# Side-chain replacements in a nanobody directed at a MarR-family regulator

The starting design was a 123-residue nanobody modelled against an EPS-associated MarR-family transcriptional regulator from Thermodesulfobacteriota.

Target sequence: MNNTYEKEIRYRLLKLLSHDPHLTQREMSQKMGISLGKINYCLSQLAEKGMVKIGRFKGSKNKIGYIYNLTPGGLEEKARLTLSFLRHKKQEYEEIKKQIEELTKEAEQGGLSIF

Starting design: QVQLQESGGGLVQAGGSLRLSCAASGRTFRLNVMGWFRQAPGKEREFVTAINWRFGSTNYADSVKGRFTISRDNAKNTAYLQMNSLKPEDTAVYYCAGTGLFDAEEEEDFDYWGQGTQVTVSS

Backbone model:
């Protein structure tokens, strides 16, 4: 049911981590506008599939640090999703373009100025 | 909705060993990181160690590295802290803590806390 929605979240997460592997789950939640629970679930799925690895805790007084690294599998998944969403967006563009052409013709037949 | 209970604290001579246990109950499938903090009299609570079940990583404060070992029994939902070569400065109340986050960085990232168990190391 939400397969496309979950793929979009996965893509956005992989994209964020490829640019900033030091993001926390709270920061990911803020940046994506997605609940902390959903971030946690998606991150868990990526780790289970071997697409993301968490590195060692960073040591300082009263602080524990983490780093999220994309694996080769994670980078490949990001690339696949990029192409999939690009193709989908191109289809949407062509459909919208066709609709604009039809509306433009209707407006011109009614004597309206179109631009 | 997760409860944590420590046990195994007590009095021990310097150079000795203790094993602390932290039993988790309730919705334990929500836990991804469990760890130990300690608070000595007149001091702020400080990080001791943590274990991430999912990724297998462990962390230790510099002051306990090489002497303390954290482990987990998945079947019992219990974390253990083996403390060896104990020193008087290890004297503190030890708290078990847990969270559903994979990247808990600070004390404030831990949602679940035990009541604490006293460890006293005599010289």
């Amino acid at each position: 049911m939400n397969n496309t929605y979950e793929k979009e979240i996965r893509y956005r997460l992989l994209k964020l981590l490829s640019h900033d592997p030091h993001l926390t789950q709270r920061e990911m939640s803020q940046k994506m506008g997605i609940s902390l629970g959903k971030i946690n679930y998606c991150l868990s799925q990526l780790a289970e599939k071997g697409m993301v690895k968490i590195g060692r805790f960073k040591g300082s007084k009263n602080k524990i640090g983490y780093i999220y690294n994309l694996t080769p599998g994670g980078l490949e998944e990001k690339a696949r999703l990029t192409l999939s969403f690009l193709r989908h967006k191109k289809q949407e563009y062509e459909e919208i373009k066709k609709q604009i052409e039809e509306l433009t013709k209707e407006a011109e037949q009614g004597g309206l100025s179109i631009f | 909705q997760v409860q944590l209970q420590e046990s195994g604290g007590g009095l021990v001579q310097a150079g000795g060993s203790l094993r602390l246990s932290c039993a988790a109950s309730g919705r334990t499938f929500r836990l991804n990181v469990m760890g130990w903090f300690r608070q000595a009299p007149g001091k702020e609570r400080e990080f001791v160690t943590a274990i991430n079940w999912r990724f297998g990583s462990t962390n230790y404060a510099d002051s306990v590295k090489g002497r303390f070992t954290i482990s987990r029994d998945n079947a019992k939902n219990t974390a253990y802290l083996q403390m060896n070569s104990l020193k008087p400065e290890d004297t503190a109340v030890y708290y078990c803590a847990g969270t559903g986050l994979f990247d808990a960085e600070e004390e404030e990232d831990f949602d679940y806390w035990g009541q604490g168990t006293q460890v006293t190391v005599s010289s």

Residues are numbered sequentially along each chain, not by an antibody scheme. Every statement about binding rests on a computed assessment of predicted structures, not on measurement.

The binder's CDR3 loop made most of the initial interface. Its Phe102 lay against target Gln25, Leu43, Ser44 and Ile54, while its Glu106 and Asp109 formed salt bridges with target Lys63 and Arg26, respectively. Each variant was made from, and compared with, the best design so far, called the template.

## R54I

Arg54 in CDR2 only grazed target Ser44, Ala47 and Glu48. The R54I variant was predicted to bind less tightly than the template. It could not be placed reliably, and such marginal contacts did not explain the loss.

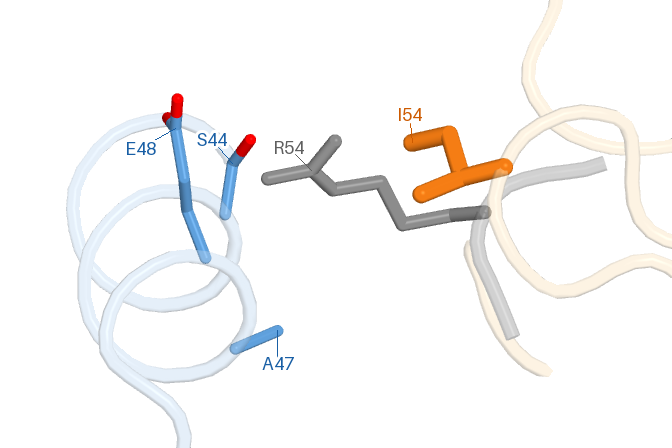
R54I overlaid on the earlier pose, with the old side chain gray, the new one orange and target Ser44, Ala47 and Glu48 blue. Dashes in these pictures mark polar contacts in a single prediction; a bond that most other predictions lack is treated as absent in the text.

## N59F and D103L

Binder Asn59 brushed target Arg56 and Ile64, while binder Asp103 hydrogen-bonded to target Gln25 and Tyr68. With both replaced, predicted engagement intensified, and this variant became the template. The pose shifted: Phe59 met target Tyr66, and Leu103 lay against target Ile54 and Tyr66, its backbone bonding to Asn40. Covering this hydrophobic patch plausibly helped, although neither replacement was isolated.

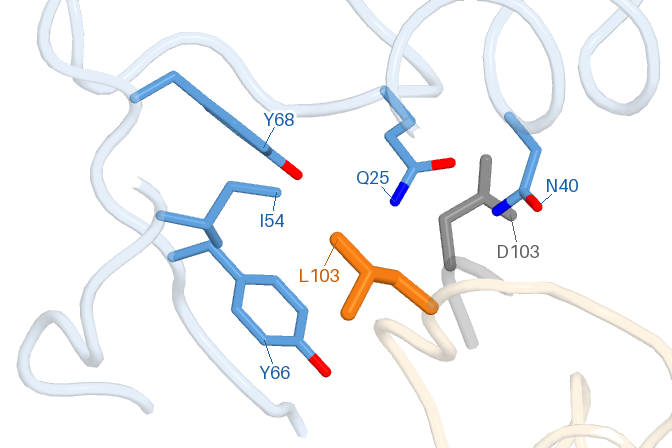
D103L, with the old binder overlaid on the new pose, near target Asn40, Ile54 and Tyr66.

## L103Y

Tyrosine replaced the binder leucine resting on target Ile54 and Tyr66. This destabilized the modelled complex. Tyr103 kept those contacts and added target Gln25 and Ser44, but binder Glu105 lost a salt bridge to target Arg26. The larger ring may have displaced the neighbouring loop.

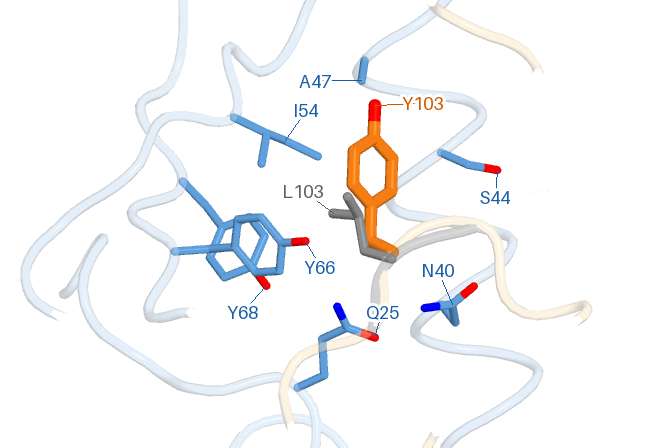
L103Y beside target Gln25, Ser44, Ile54 and Tyr66.

## L103D and D111A

Binder Leu103, against target Ile54 and Tyr66, reverted to aspartate, and binder Asp111, which had no lasting contact, became alanine. The result was a far weaker predicted binder with no dependable pose. A charge on the hydrophobic patch was a likely cause, though D111A may have contributed.

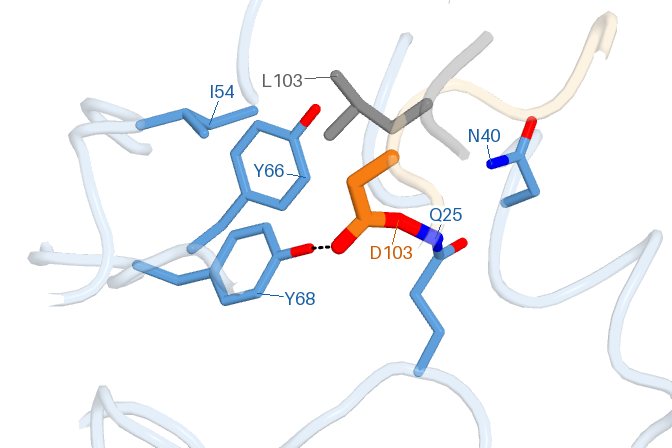
L103D beside target Asn40, Ile54 and Tyr66.

## W53S, G56R and F102R

Binder Trp53 and Gly56 made no consistent contact, whereas binder Phe102 touched target Ser44 and Ala47. The computed interaction gained strength, and all three replacements were carried forward. Arg102 kept a backbone bond to target Asn40, lay along Tyr41 and Ser44, and formed a salt bridge with Glu48. Arginine may suit this polar helix face, but indirect effects of the other two replacements could not be excluded.

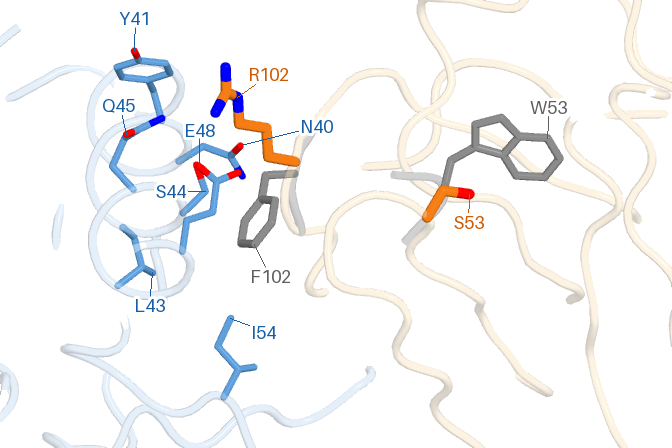
F102R and W53S with target Asn40, Tyr41, Ser44 and Glu48.

## E105L

Binder Glu105 hydrogen-bonded to target Tyr68 and to both the backbone and side chain of target Gln25. The E105L variant was predicted to bind far less tightly and had no reliable placement. Leucine's side chain cannot accept hydrogen bonds, which probably accounted for the loss.

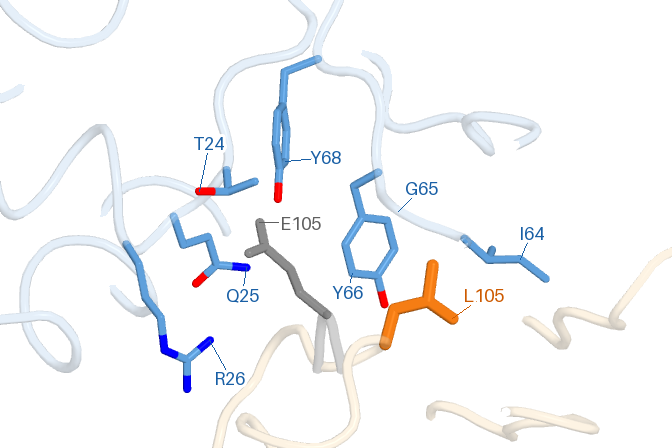
E105L beside target Thr24, Gln25 and Tyr68.

## A50I, L101S and E105F

Binder Ala50 skimmed target Ile64, binder Leu101 rested on target Asn40, and binder Glu105 bonded to target Gln25 and Tyr68. Predicted engagement faded sharply, leaving the pose uncertain. Given E105L, losing the carboxylate could have sufficed, so little could be inferred about the other replacements.

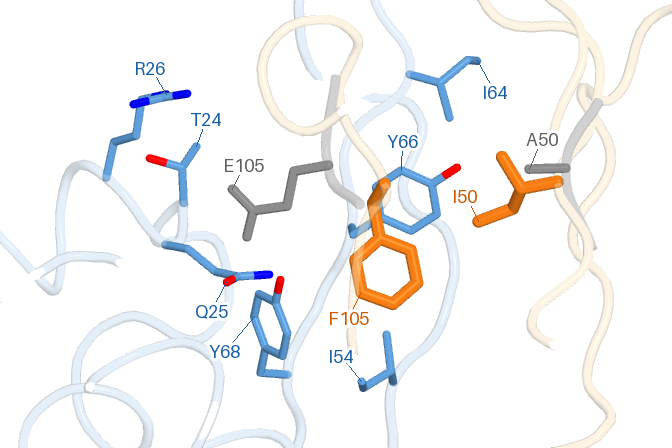
E105F and A50I with target Gln25, Ile64 and Tyr68.

## F59V

Binder Phe59 lay against target Arg56, Ile64 and Tyr66. Valine stabilized the modelled complex and entered the template. Val59 still touched target Arg56 and Ile64, but it and binder Ala104 and Glu105 gave up interactions with target Tyr66. The contacts did not explain the gain, though a smaller side chain may have eased crowding.

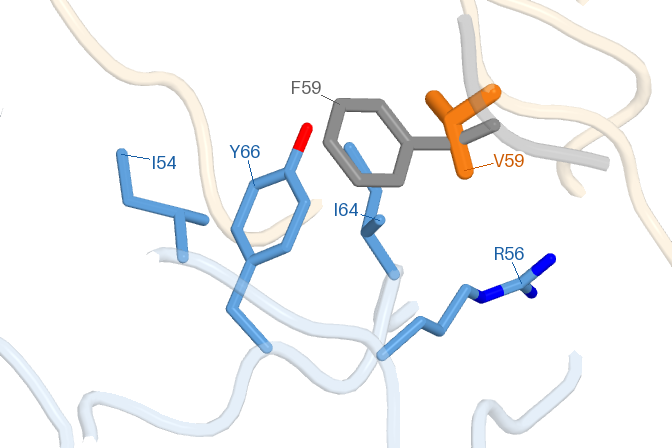
F59V beside target Arg56, Ile64 and Tyr66.

## E105Y and D109F

Aromatic residues replaced binder Glu105, bonded to target Gln25 and Tyr68, and binder Asp109, paired with target Arg26. The nanobody was predicted to be a much weaker binder, and no trustworthy pose emerged. Removing two carboxylates presumably left these polar target groups without suitable partners.

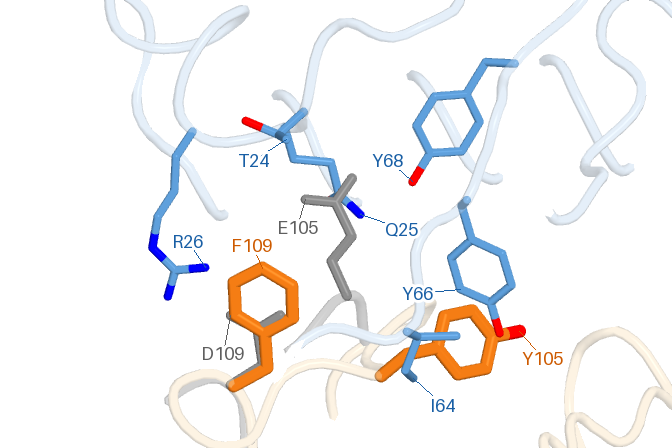
E105Y and D109F overlaid on the earlier pose, near target Gln25, Arg26 and Tyr68.

## F55W and R102D

Binder Phe55 covered target Ser44, Ala47, Glu48 and Ile54. Binder Arg102 lay along target Tyr41 and Ser44, by now without its salt bridge. The computed interaction lost strength against the template. Trp55 no longer touched target Glu48, and Asp102 hydrogen-bonded to target Ser44 but left Tyr41. Either reduced packing or a negative charge near target Glu48 could have been responsible.

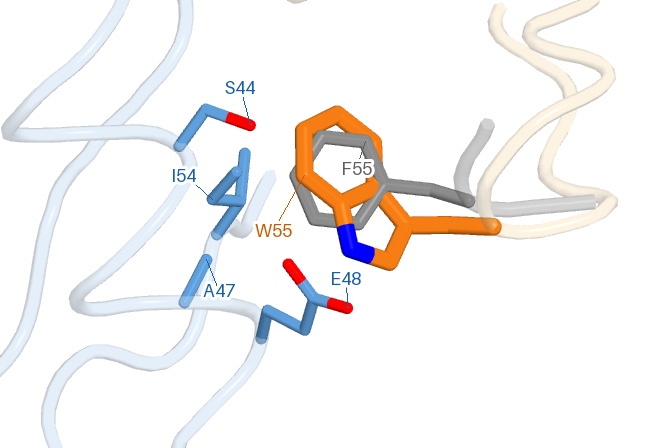
F55W beside target Ser44, Ala47, Glu48 and Ile54.

## R102F and L103D

Two binder positions reverted to their starting residues: Arg102, against target Tyr41 and Ser44, and Leu103, against target Leu43, Ser44 and Ile54. Predicted binding was far weaker, with no settled pose. Both variants that restored Asp103 had thus fared badly, suggesting that the shifted pose needed a nonpolar residue there.

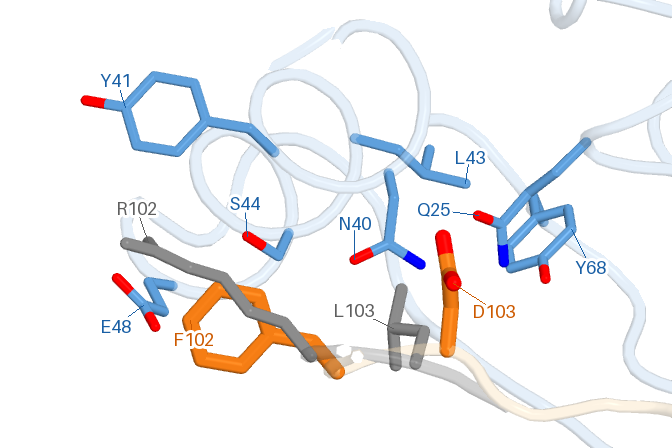
R102F and L103D overlaid on the earlier pose, near target Tyr41, Leu43 and Ser44.

## F55Y, R102I and A104N

Binder Phe55 and Arg102 lay on the target helix around Ser44, while binder Ala104 scarcely reached target Ile64 and Tyr66. Expected engagement fell steeply, and the variant could not be positioned with confidence. The loss could not be assigned to any one replacement.

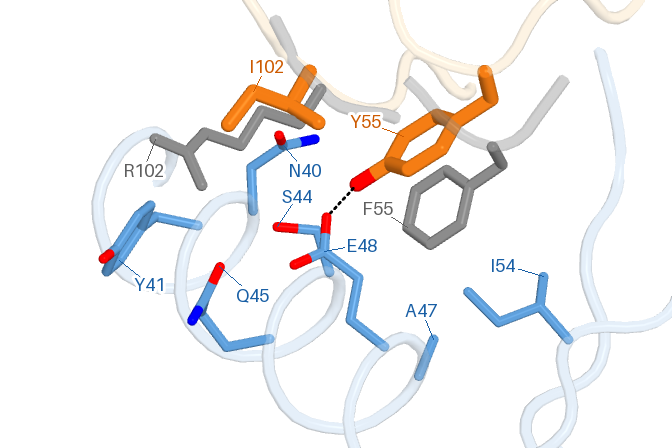
R102I and F55Y with target Tyr41, Ser44, Ala47 and Glu48.

## F55L and E107Y

Binder Phe55 spanned target Ser44, Ala47, Glu48 and Ile54, and binder Glu107 shared a backbone hydrogen bond with target Asn62. The modelled complex was about as stable as before, and the template was kept. Leu55 held only target Ala47 and Glu48, while Tyr107 preserved the backbone bond, which needs no particular side chain. A new salt bridge between binder Asp62 and target Arg56 may have offset the lost packing.

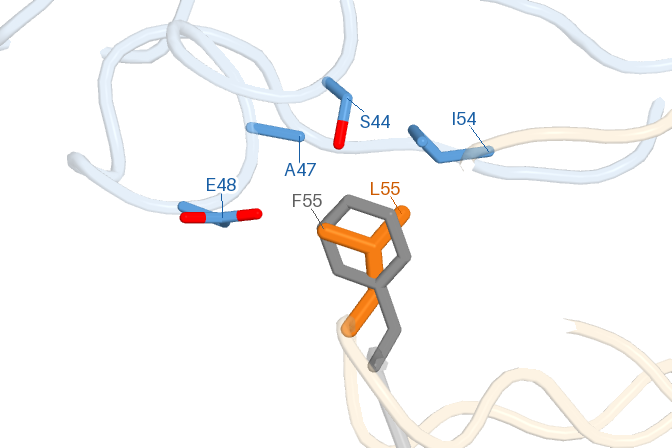
F55L beside target Ser44, Ala47, Glu48 and Ile54.

## L103I and E107D

Binder Leu103 touched target Leu43, Ser44 and Ile54, and binder Glu107 adjoined target Asn62. Together the replacements gave a stronger predicted binder, which became the template. Ile103 retained leucine's contacts and added target Tyr66, whereas Asp107 made the same contacts as glutamate. Isoleucine's branching may have fitted the patch better, although its effect was not isolated.

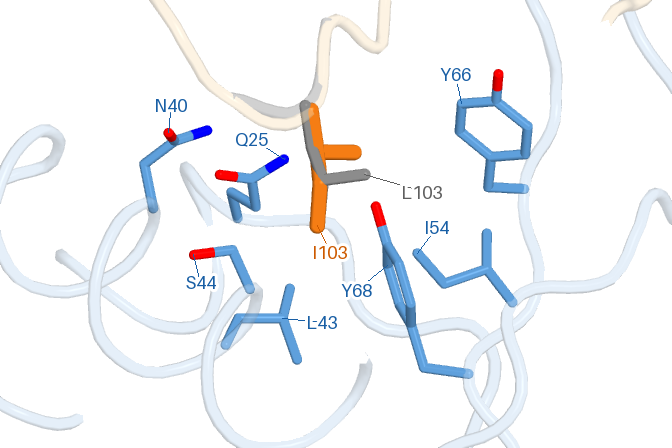
L103I beside target Leu43, Ser44, Ile54 and Tyr66.

## E106W

Binder Glu106 formed salt bridges with target Arg26 and Lys63. With tryptophan there, the computed interaction lost strength. Trp106 lay against target Asn62 and Lys63, and binder Glu108 took up Arg26. These contacts apparently did not make up for a carboxylate shared between two positive charges.

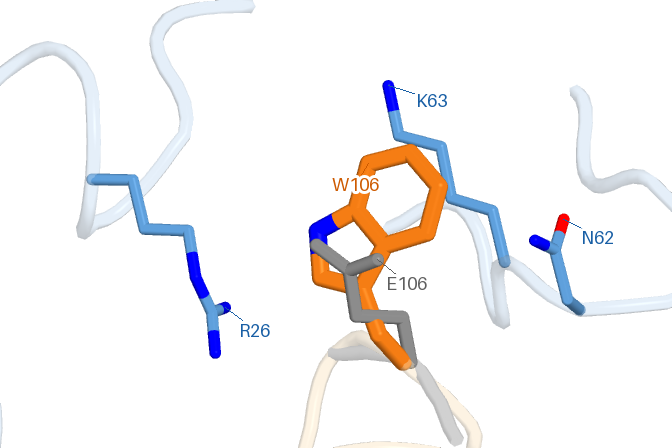
E106W beside target Arg26, Asn62 and Lys63.

## V33A and R54I

Val33 in CDR1 had no persistent contact, while binder Arg54 now formed a salt bridge with target Glu48. The variant was predicted to bind less tightly than the template. Ala33 remained out of contact, and the new isoleucine hardly reached Glu48. Since R54I had also been unfavourable before that bridge formed, a broader attraction to the glutamate may have mattered.

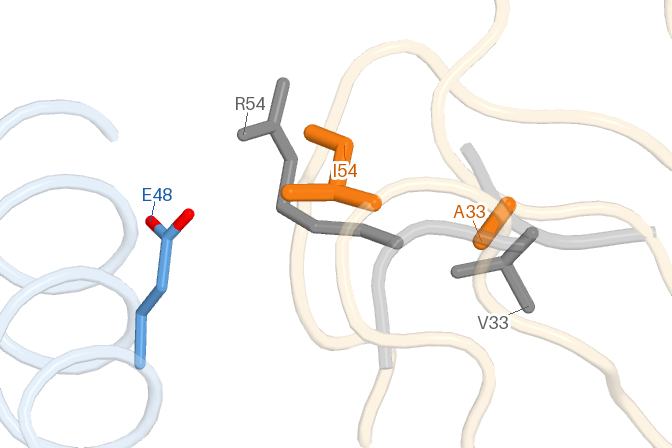
R54I and V33A with target Glu48.

## I103Y

Binder Ile103 sat among target Leu43, Ser44, Ile54 and Tyr66. With tyrosine, predicted engagement faded greatly. Tyr103 lost target Leu43 and Tyr66 and the backbone bond to Gln25, and binder Phe55 left target Ala47. As with L103Y, the ring seemed too bulky to fit without disturbing its neighbours.

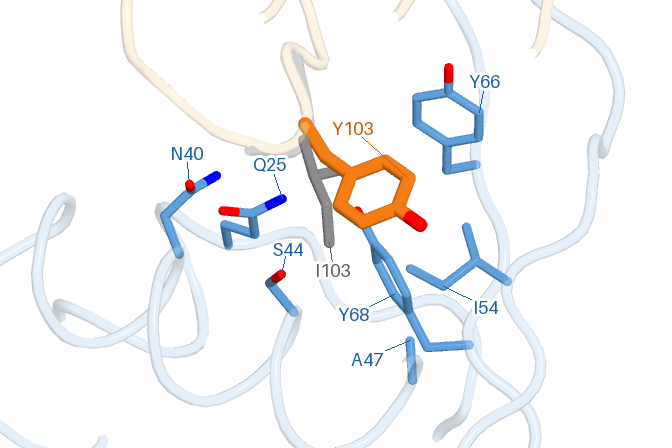
I103Y beside target Gln25, Ser44, Ile54 and Tyr66.

## The final design and the target's preferences

The best design was the template established by L103I and E107D. It differed from the start by W53S, G56R, N59V, F102R, D103I and E107D, and was predicted to bind far better, through a confidently modelled interface.

Final design: QVQLQESGGGLVQAGGSLRLSCAASGRTFRLNVMGWFRQAPGKEREFVTAINSRFRSTVYADSVKGRFTISRDNAKNTAYLQMNSLKPEDTAVYYCAGTGLRIAEEDEDFDYWGQGTQVTVSS

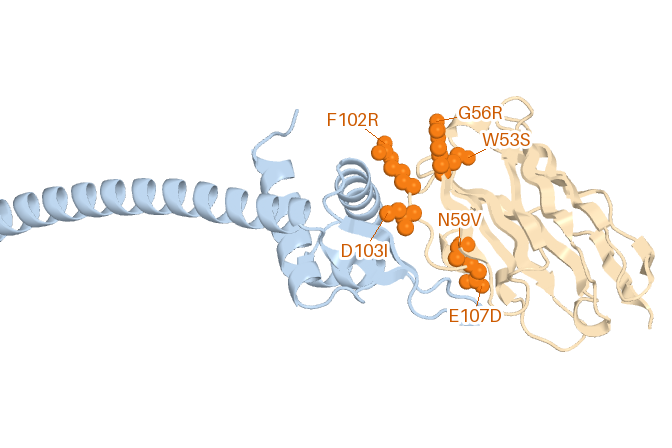
The final complex, with the target pale blue, the binder pale orange and side chains that differ from the start as orange spheres.

The predictions favoured an interface carried by CDR3, with an aliphatic anchor followed by an acidic stretch. Binder position 103 was best served by isoleucine or leucine against target Leu43 and Ile54. Glutamate was favoured at binder position 105, for hydrogen bonds to target Gln25 and Tyr68, and at 106, for salt bridges to target Arg26 and Lys63. Binder Asp109 also paired with Arg26 but was never replaced alone.

Around this core, the models preferred binder Arg54 facing target Glu48, and valine over phenylalanine at binder position 59. Support for binder Arg102 along the target helix came only from combined replacements. The predictions argued chiefly against tyrosine or aspartate at position 103, and against exchanging the carboxylates at 105 and 106 for hydrophobic or aromatic side chains.